Interviewer: The target is a DUF2442 domain-containing protein from Microvirgula, possibly just one domain of it: MRIQFRLFQSQSTGTPPMTAKLTKVLPLTGKRLIVGFADGVSATVWLDRIDGPHDERFAALVDTALFRAARVDNDRVVWPNGASLAGELLYAQATRRPHTGS

The starting design is a 91-residue minibinder: LAGMTPEERATAIDMAIFKRQVAASSLAQLERDVAAHRGYLRRYLILMDLYANGFNFPPDEMRDLRANYEVQKELFRHLRAALLRARREHQ

Predicted starting complex, target first:
């Protein structure tokens, strides 16, 4: 299991898409996530700054043990309680521009 | 004046939440949590290895990842100590 991430990414087309497939997630302390994508984009995102649903499953992620159980599944970050975040949303966050054309 | 970065402040809060949850945990929950935390530490090591071998590795992100790994090891030691205490009290 330990070496497949790099080999998997090296087989991608290399074409810069409008979005890329989510390939990695690592929960950090402070309710942050490192996310990585097939095109080599990576970023640290803050859970409380993600513009996503405000439901009880997301509120439950204050539980550190539950938050740490995040994994990648089918282009989403998923948690055992059913909370999930779309890879497309995270990619937009990771590549966000603070302003354009001003 | 605390002088903490936002990352340091968020980490301190998260550590406090974790320690409170550990103190309230049953023996059975502690057994499960120790096993789960071992898997979690392994995921850090895998990612740090991937970053160390990647092209265009961002040095600031690696520094933050390493620092966070040290925090996670501290939390693991705390969790294991709680488990060992709980096992003794169960007897």
């Amino acid at each position: 299991m330990r070496i497949q991430f790099r080999l998997f990414q090296s087989q991608s087309t290399g074409t810069p898409p409008m979005t890329a497939k989510l390939t990695k997630v690592l929960p950090l302390t402070g309710k942050r996530l490192i996310v990585g994508f097939a095109d080599g984009v990576s970023a640290t995102v803050w859970l409380d700054r993600i513009d996503g649903p405000h439901d009880e499953r997301f509120a439950a992620l204050v539980d550190t043990a539950l938050f740490r159980a995040a994994r990648v599944d089918n282009d989403r970050v998923v948690w055992p309680n059913g909370a999930s975040l779309a890879g497309e949303l995270l990619y937009a966050q990771a590549t966000r521009r603070p302003h354009t054309g001003s | 004046l605390a002088g903490m970065t936002p990352e340091e402040r968020a980490t301190a809060i998260d550590m406090a939440i974790f320690k409170r949850q550990v103190a309230a945990s049953s023996l059975a929950q502690l057994e499960r949590d120790v096993a789960a935390h071992r898997g979690y530490l392994r995921r850090y090591l895998i990612l740090m290895d991937l970053y160390a071998n990647g092209f265009n590795f961002p040095p600031d992100e690696m520094r933050d990842l390493r620092a966070n790994y040290e925090v996670q090891k501290e939390l693991f030691r705390h969790l294991r100590a709680a488990l060992l205490r709980a096992r003794r009290e169960h007897q």

Where do they meet?

Designer: The binder's three helices cover target strands bearing Leu26, Leu28, Arg32, Ile34 and Trp46, a loop from Thr29 to Lys31, and a helical stretch around Thr64 and Arg68. All structures and binding changes here are computed, not measured.

Interviewer: The first trial swaps the binder's Ile46→Gln. What happens?

Designer: It is predicted to bind more weakly. Ile46, in helix 2, has no lasting target contact, so the contacts don't explain why the variant cannot be placed reliably.

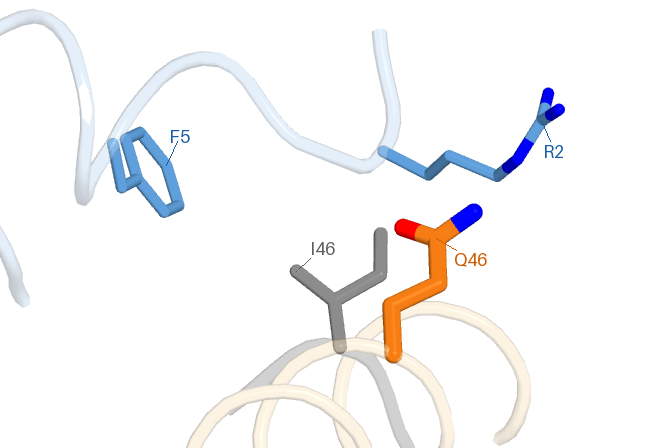
Ile46→Gln overlaid on the earlier pose near target Arg2 and Phe5, with the old side chain gray, the new orange and target residues blue. Here and below, any dashes link polar atoms that lie close in one sampled model; only those that persist from model to model count as bonds in the text.

Interviewer: What about Ala10→Leu, Gln21→Leu and Ile46→Val together?

Designer: Predicted binding is weaker, and the pose uncertain. In helix 1, Ala10 rests against the target's Gly30 and Trp46, and Gln21 hydrogen-bonds to its Asp63. Crowding or a lost bond could be responsible, but this trial can't separate the swaps.

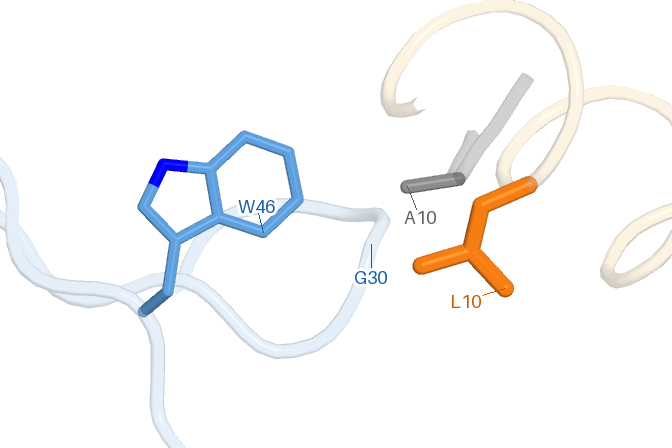
Ala10→Leu overlaid near target Gly30 and Trp46.

Interviewer: And Ala12→Val?

Designer: The model expects weaker binding and finds no dependable pose. Ala12 makes no steady target contact. Branched valine might suit helix 1 less well, though that is a guess.

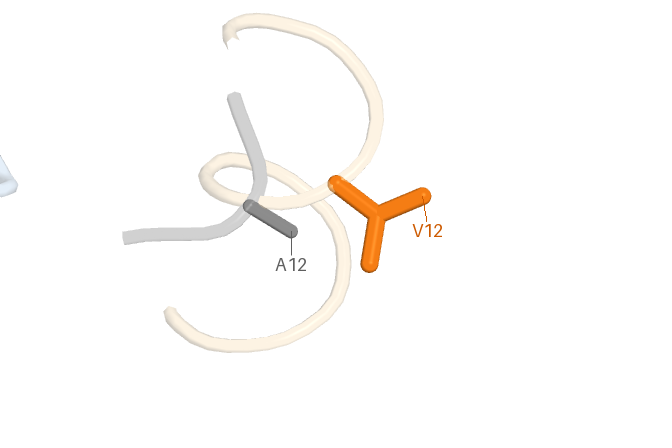
Ala12→Val overlaid, with no target residue close enough to draw.

Interviewer: How does Phe18→Tyr fare?

Designer: It is predicted to bind more weakly. Phe18, in helix 1, lies against the target's Thr64. Tyrosine adds only a hydroxyl, yet the placement becomes doubtful, so a plain ring may fit better.

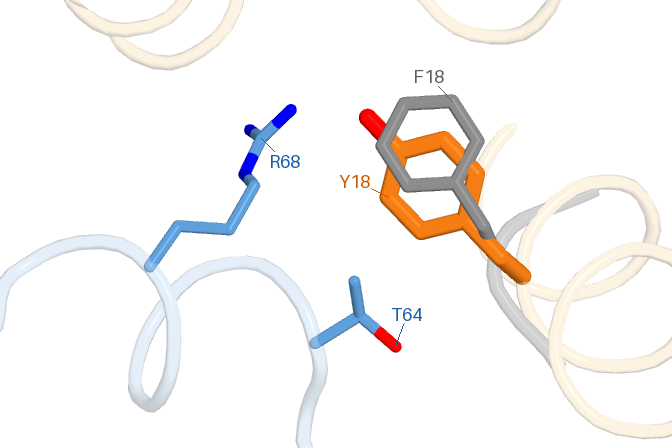
Phe18→Tyr overlaid near target Thr64 and Arg68.

Interviewer: And Tyr40→Met, in helix 2?

Designer: Weaker binding is predicted, with no clear docking. Tyr40 touches the target's Pro27 and Arg68 and hydrogen-bonds to the Pro27 backbone. Flexible methionine may be a poor substitute for a flat ring there.

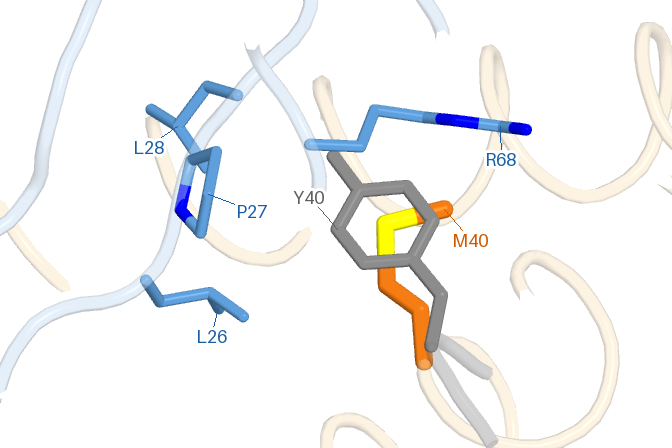
Tyr40→Met overlaid near target Pro27 and Arg68.

Interviewer: What does Phe18→Pro do?

Designer: It weakens predicted binding and leaves the pose unresolved. Proline removes the ring that meets the target's Thr64, and it may also kink helix 1.

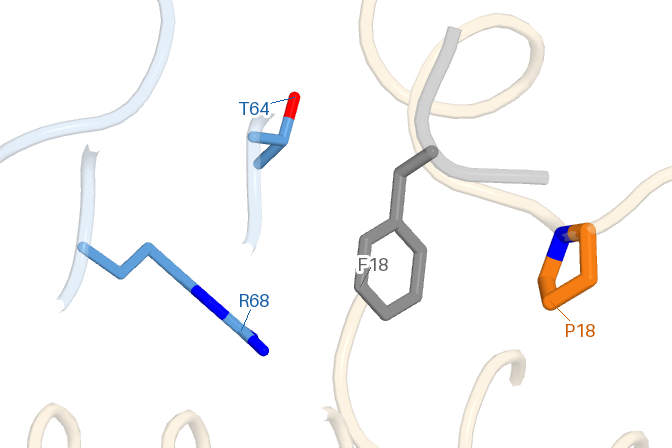
Phe18→Pro overlaid near target Thr64 and Arg68.

Interviewer: And Arg43→Phe?

Designer: This variant is expected to bind more weakly. From helix 2, Arg43 touches the target's Leu26 and hydrogen-bonds to the backbone of Val25 and Ala70. Phenylalanine's side chain cannot make those bonds, which may explain why no convincing pose emerges.

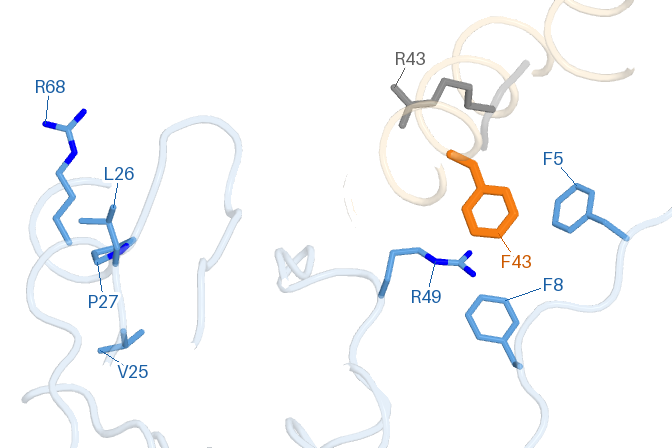
Arg43→Phe near target Val25, Leu26 and Pro27.

Interviewer: Suppose Asp14→Thr, Leu47→Tyr and Asn68→His come together?

Designer: Predicted binding weakens, and the arrangement is unclear. Asp14, in helix 1, forms a salt bridge with the target's Lys31. Leu47, in helix 2, meets its Leu26 and Ile34, and Asn68, in helix 3, hydrogen-bonds to its Thr29. Threonine drops the charge and the others add bulk, so any could contribute.

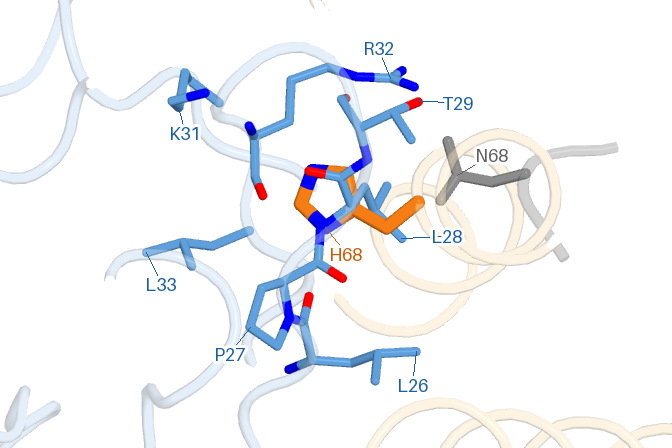
Asn68→His overlaid near target Leu28 and Thr29.

Interviewer: What about Arg43→His?

Designer: It is predicted to bind more weakly, without a trustworthy pose. Histidine can donate hydrogen bonds but, like phenylalanine, probably lacks arginine's reach to the target backbone.

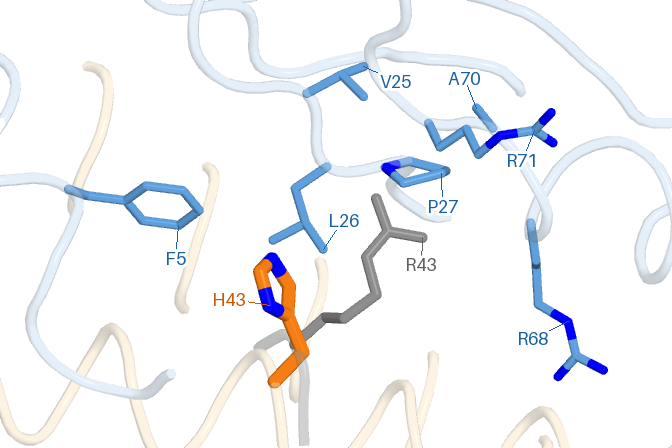
Arg43→His overlaid near target Val25, Leu26 and Ala70.

Interviewer: And Gln21→Leu alone?

Designer: The prediction is weaker binding and an unsettled pose. Leucine cannot replace the hydrogen bond to the target's Asp63, suggesting that this spot needs a polar tip.

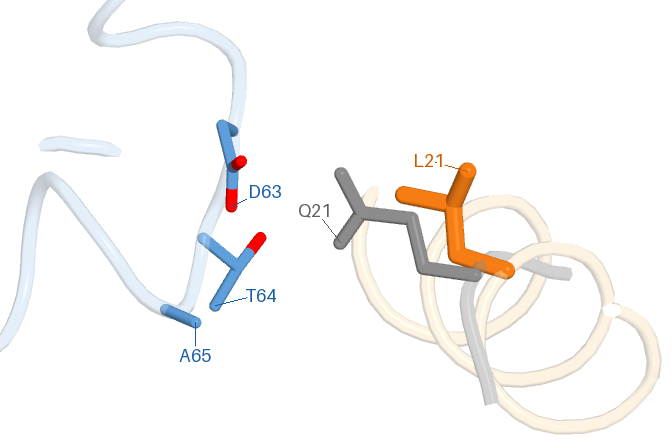
Gln21→Leu overlaid near target Asp63, Thr64 and Ala65.

Interviewer: How about Phe18→His?

Designer: Modelled binding is weaker, and the placement ambiguous. With tyrosine and proline also falling short, the surface by the target's Thr64 seems to prefer a nonpolar aromatic ring.

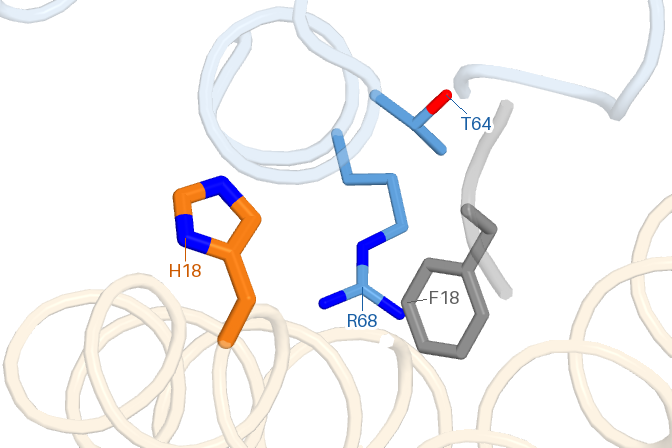
Phe18→His overlaid near target Thr64 and Arg68.

Interviewer: What comes of His37→Tyr, Tyr40→His and Leu47→Phe, all in helix 2?

Designer: The trio is predicted to bind far more tightly, and it replaces the start as the working design. Phe47 keeps leucine's contacts with the target's Leu26 and Ile34 and extends to Lys24 and Val25. Tyr37 still touches the target's Arg68, and His40 its Pro27 and Arg68, though both positions give up their hydrogen bonds.

Elsewhere, the binder's Gln21 gains a hydrogen bond to target Thr64 and its Leu50 reaches Lys24, while its Asn68 and Val71 stop nestling against Thr29. Broader nonpolar coverage of the strand plausibly helps, but no single swap can take the credit.

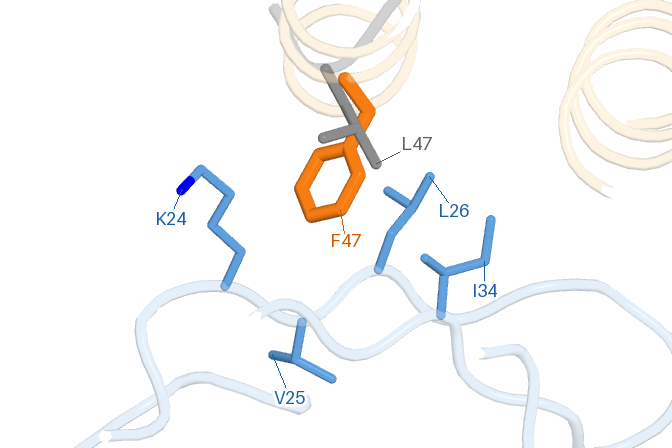
Leu47→Phe near target Lys24, Val25, Leu26 and Ile34.

Interviewer: And Glu7→Pro on that design?

Designer: Tighter binding is predicted, so it joins the working design. Glu7 touches the target's Arg32 and Trp46, whereas proline keeps only Trp46. The binder's Gln21 also gains a bond to the target's Thr64 backbone. Proline often suits the start of a helix, and its ring may sit well against tryptophan.

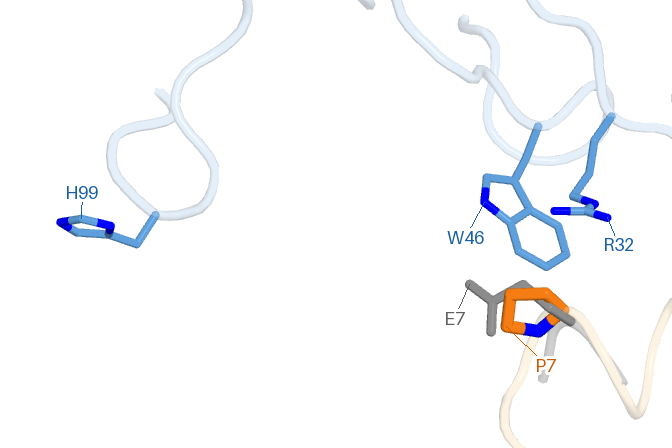
Glu7→Pro near target Arg32 and Trp46.

Interviewer: What about Asp14→Glu, Phe18→Tyr and Leu65→Ala?

Designer: Together they are predicted to bind more weakly. Glu14 keeps aspartate's contacts with the target loop and adds Thr64 and the Lys31 backbone, and Tyr18 still meets Thr64. But Ala65, in helix 3, only grazes the target's Ile34, which leucine covers. The binder also loses hydrogen bonds from Gln21 to target Thr64 and from Tyr44 to the Pro27 backbone. These losses may outweigh the gains, though the swaps aren't separated here.

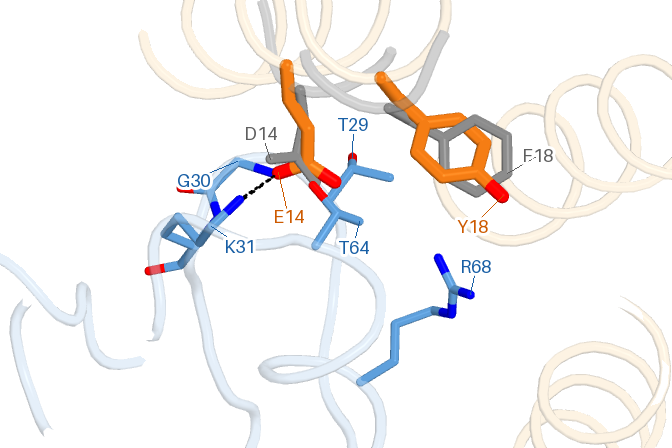
Asp14→Glu and Phe18→Tyr near target Gly30, Lys31 and Thr64.

Interviewer: And Ala10→Asn?

Designer: Predicted binding is far weaker. Asparagine keeps the target's Gly30 but loses Trp46, as does the binder's Pro6. A larger side chain may push the start of helix 1 off the tryptophan.

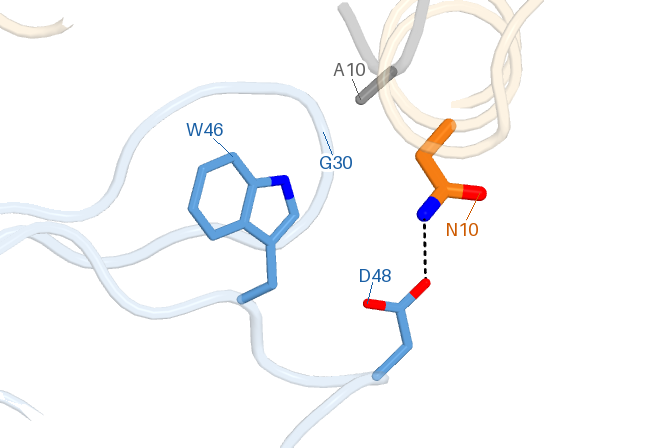
Ala10→Asn near target Gly30, Trp46 and Asp48.

Interviewer: How does Ala10→Ile do?

Designer: It too is expected to bind far more weakly, with no reliable pose. Polar and nonpolar replacements both suffer, so space beside the target's Gly30 and Trp46 is probably the limit.

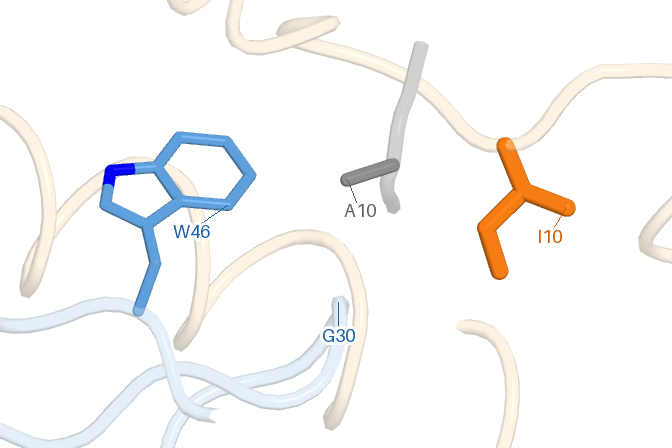
Ala10→Ile overlaid near target Gly30 and Trp46.

Interviewer: And Phe47→Asn?

Designer: The model predicts much weaker binding and cannot settle the complex. Small, polar asparagine probably leaves the target's greasy Leu26 and Ile34 patch poorly covered.

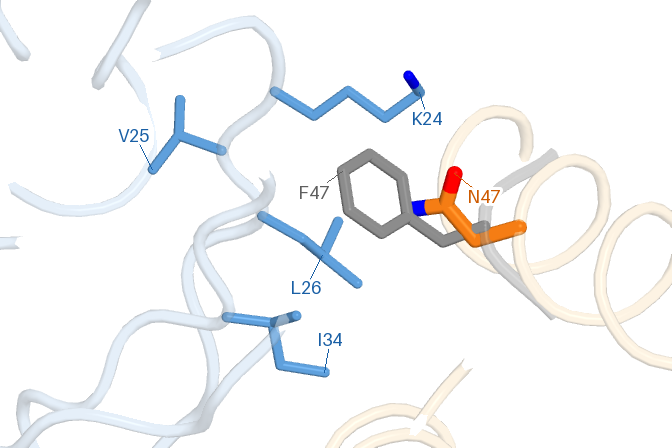
Phe47→Asn overlaid near target Lys24, Val25, Leu26 and Ile34.

Interviewer: What does Leu50→Phe do?

Designer: It is predicted to bind more tightly and is kept. Both side chains reach from helix 2 to the target's Lys24, but a ring may offer lysine's long chain more surface. The binder's Gln21 also gains a bond to the target's Val62 backbone, too distant for this contact to explain directly.

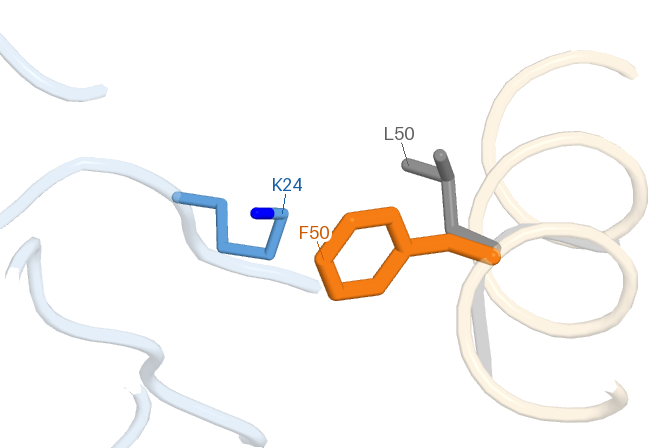
Leu50→Phe near target Lys24.

Interviewer: Which design comes out best overall?

Designer: The one carrying Glu7→Pro, His37→Tyr, Tyr40→His, Leu47→Phe and Leu50→Phe. It has a confidently modelled interface and is predicted to bind far more tightly than the start: LAGMTPPERATAIDMAIFKRQVAASSLAQLERDVAAYRGHLRRYLIFMDFYANGFNFPPDEMRDLRANYEVQKELFRHLRAALLRARREHQ

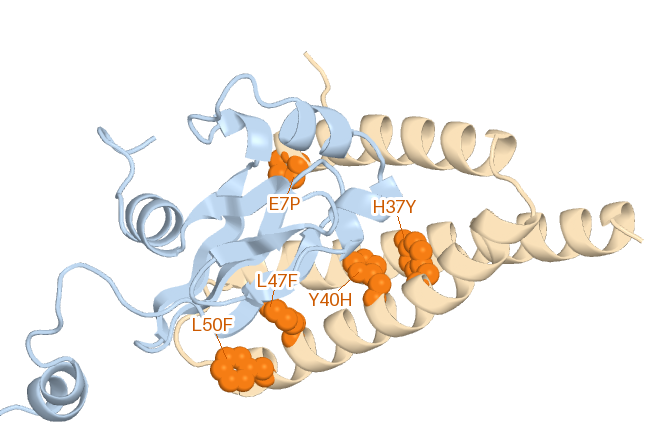
The final complex, with the target pale blue, the binder pale orange and the changed side chains as orange spheres.

Interviewer: So what does this target want from a binder?

Designer: The predictions favor phenylalanines at binder positions 47 and 50, covering the target surface formed by Lys24, Leu26 and Ile34. Beside the target's Trp46 they favor proline at 7 and little alanine at 10. Around its Thr64 and Arg68 they favor Phe18, along with Tyr37 and His40, although those two are only tested in combination.

Polar anchors should stay: Arg43 reaching the target backbone, and Gln21 bonding near Thr64. The best design also retains Asp14 and Asn68 against the target loop and Leu65 against Ile34, none of them tested alone. The predictions argue against bulk at 10, a small polar residue at 47, methionine at 40, polar rings or proline at 18, and shorter or nonpolar stand-ins for the anchors. Even positions without steady target contact, such as 12 and 46, are not necessarily free to change.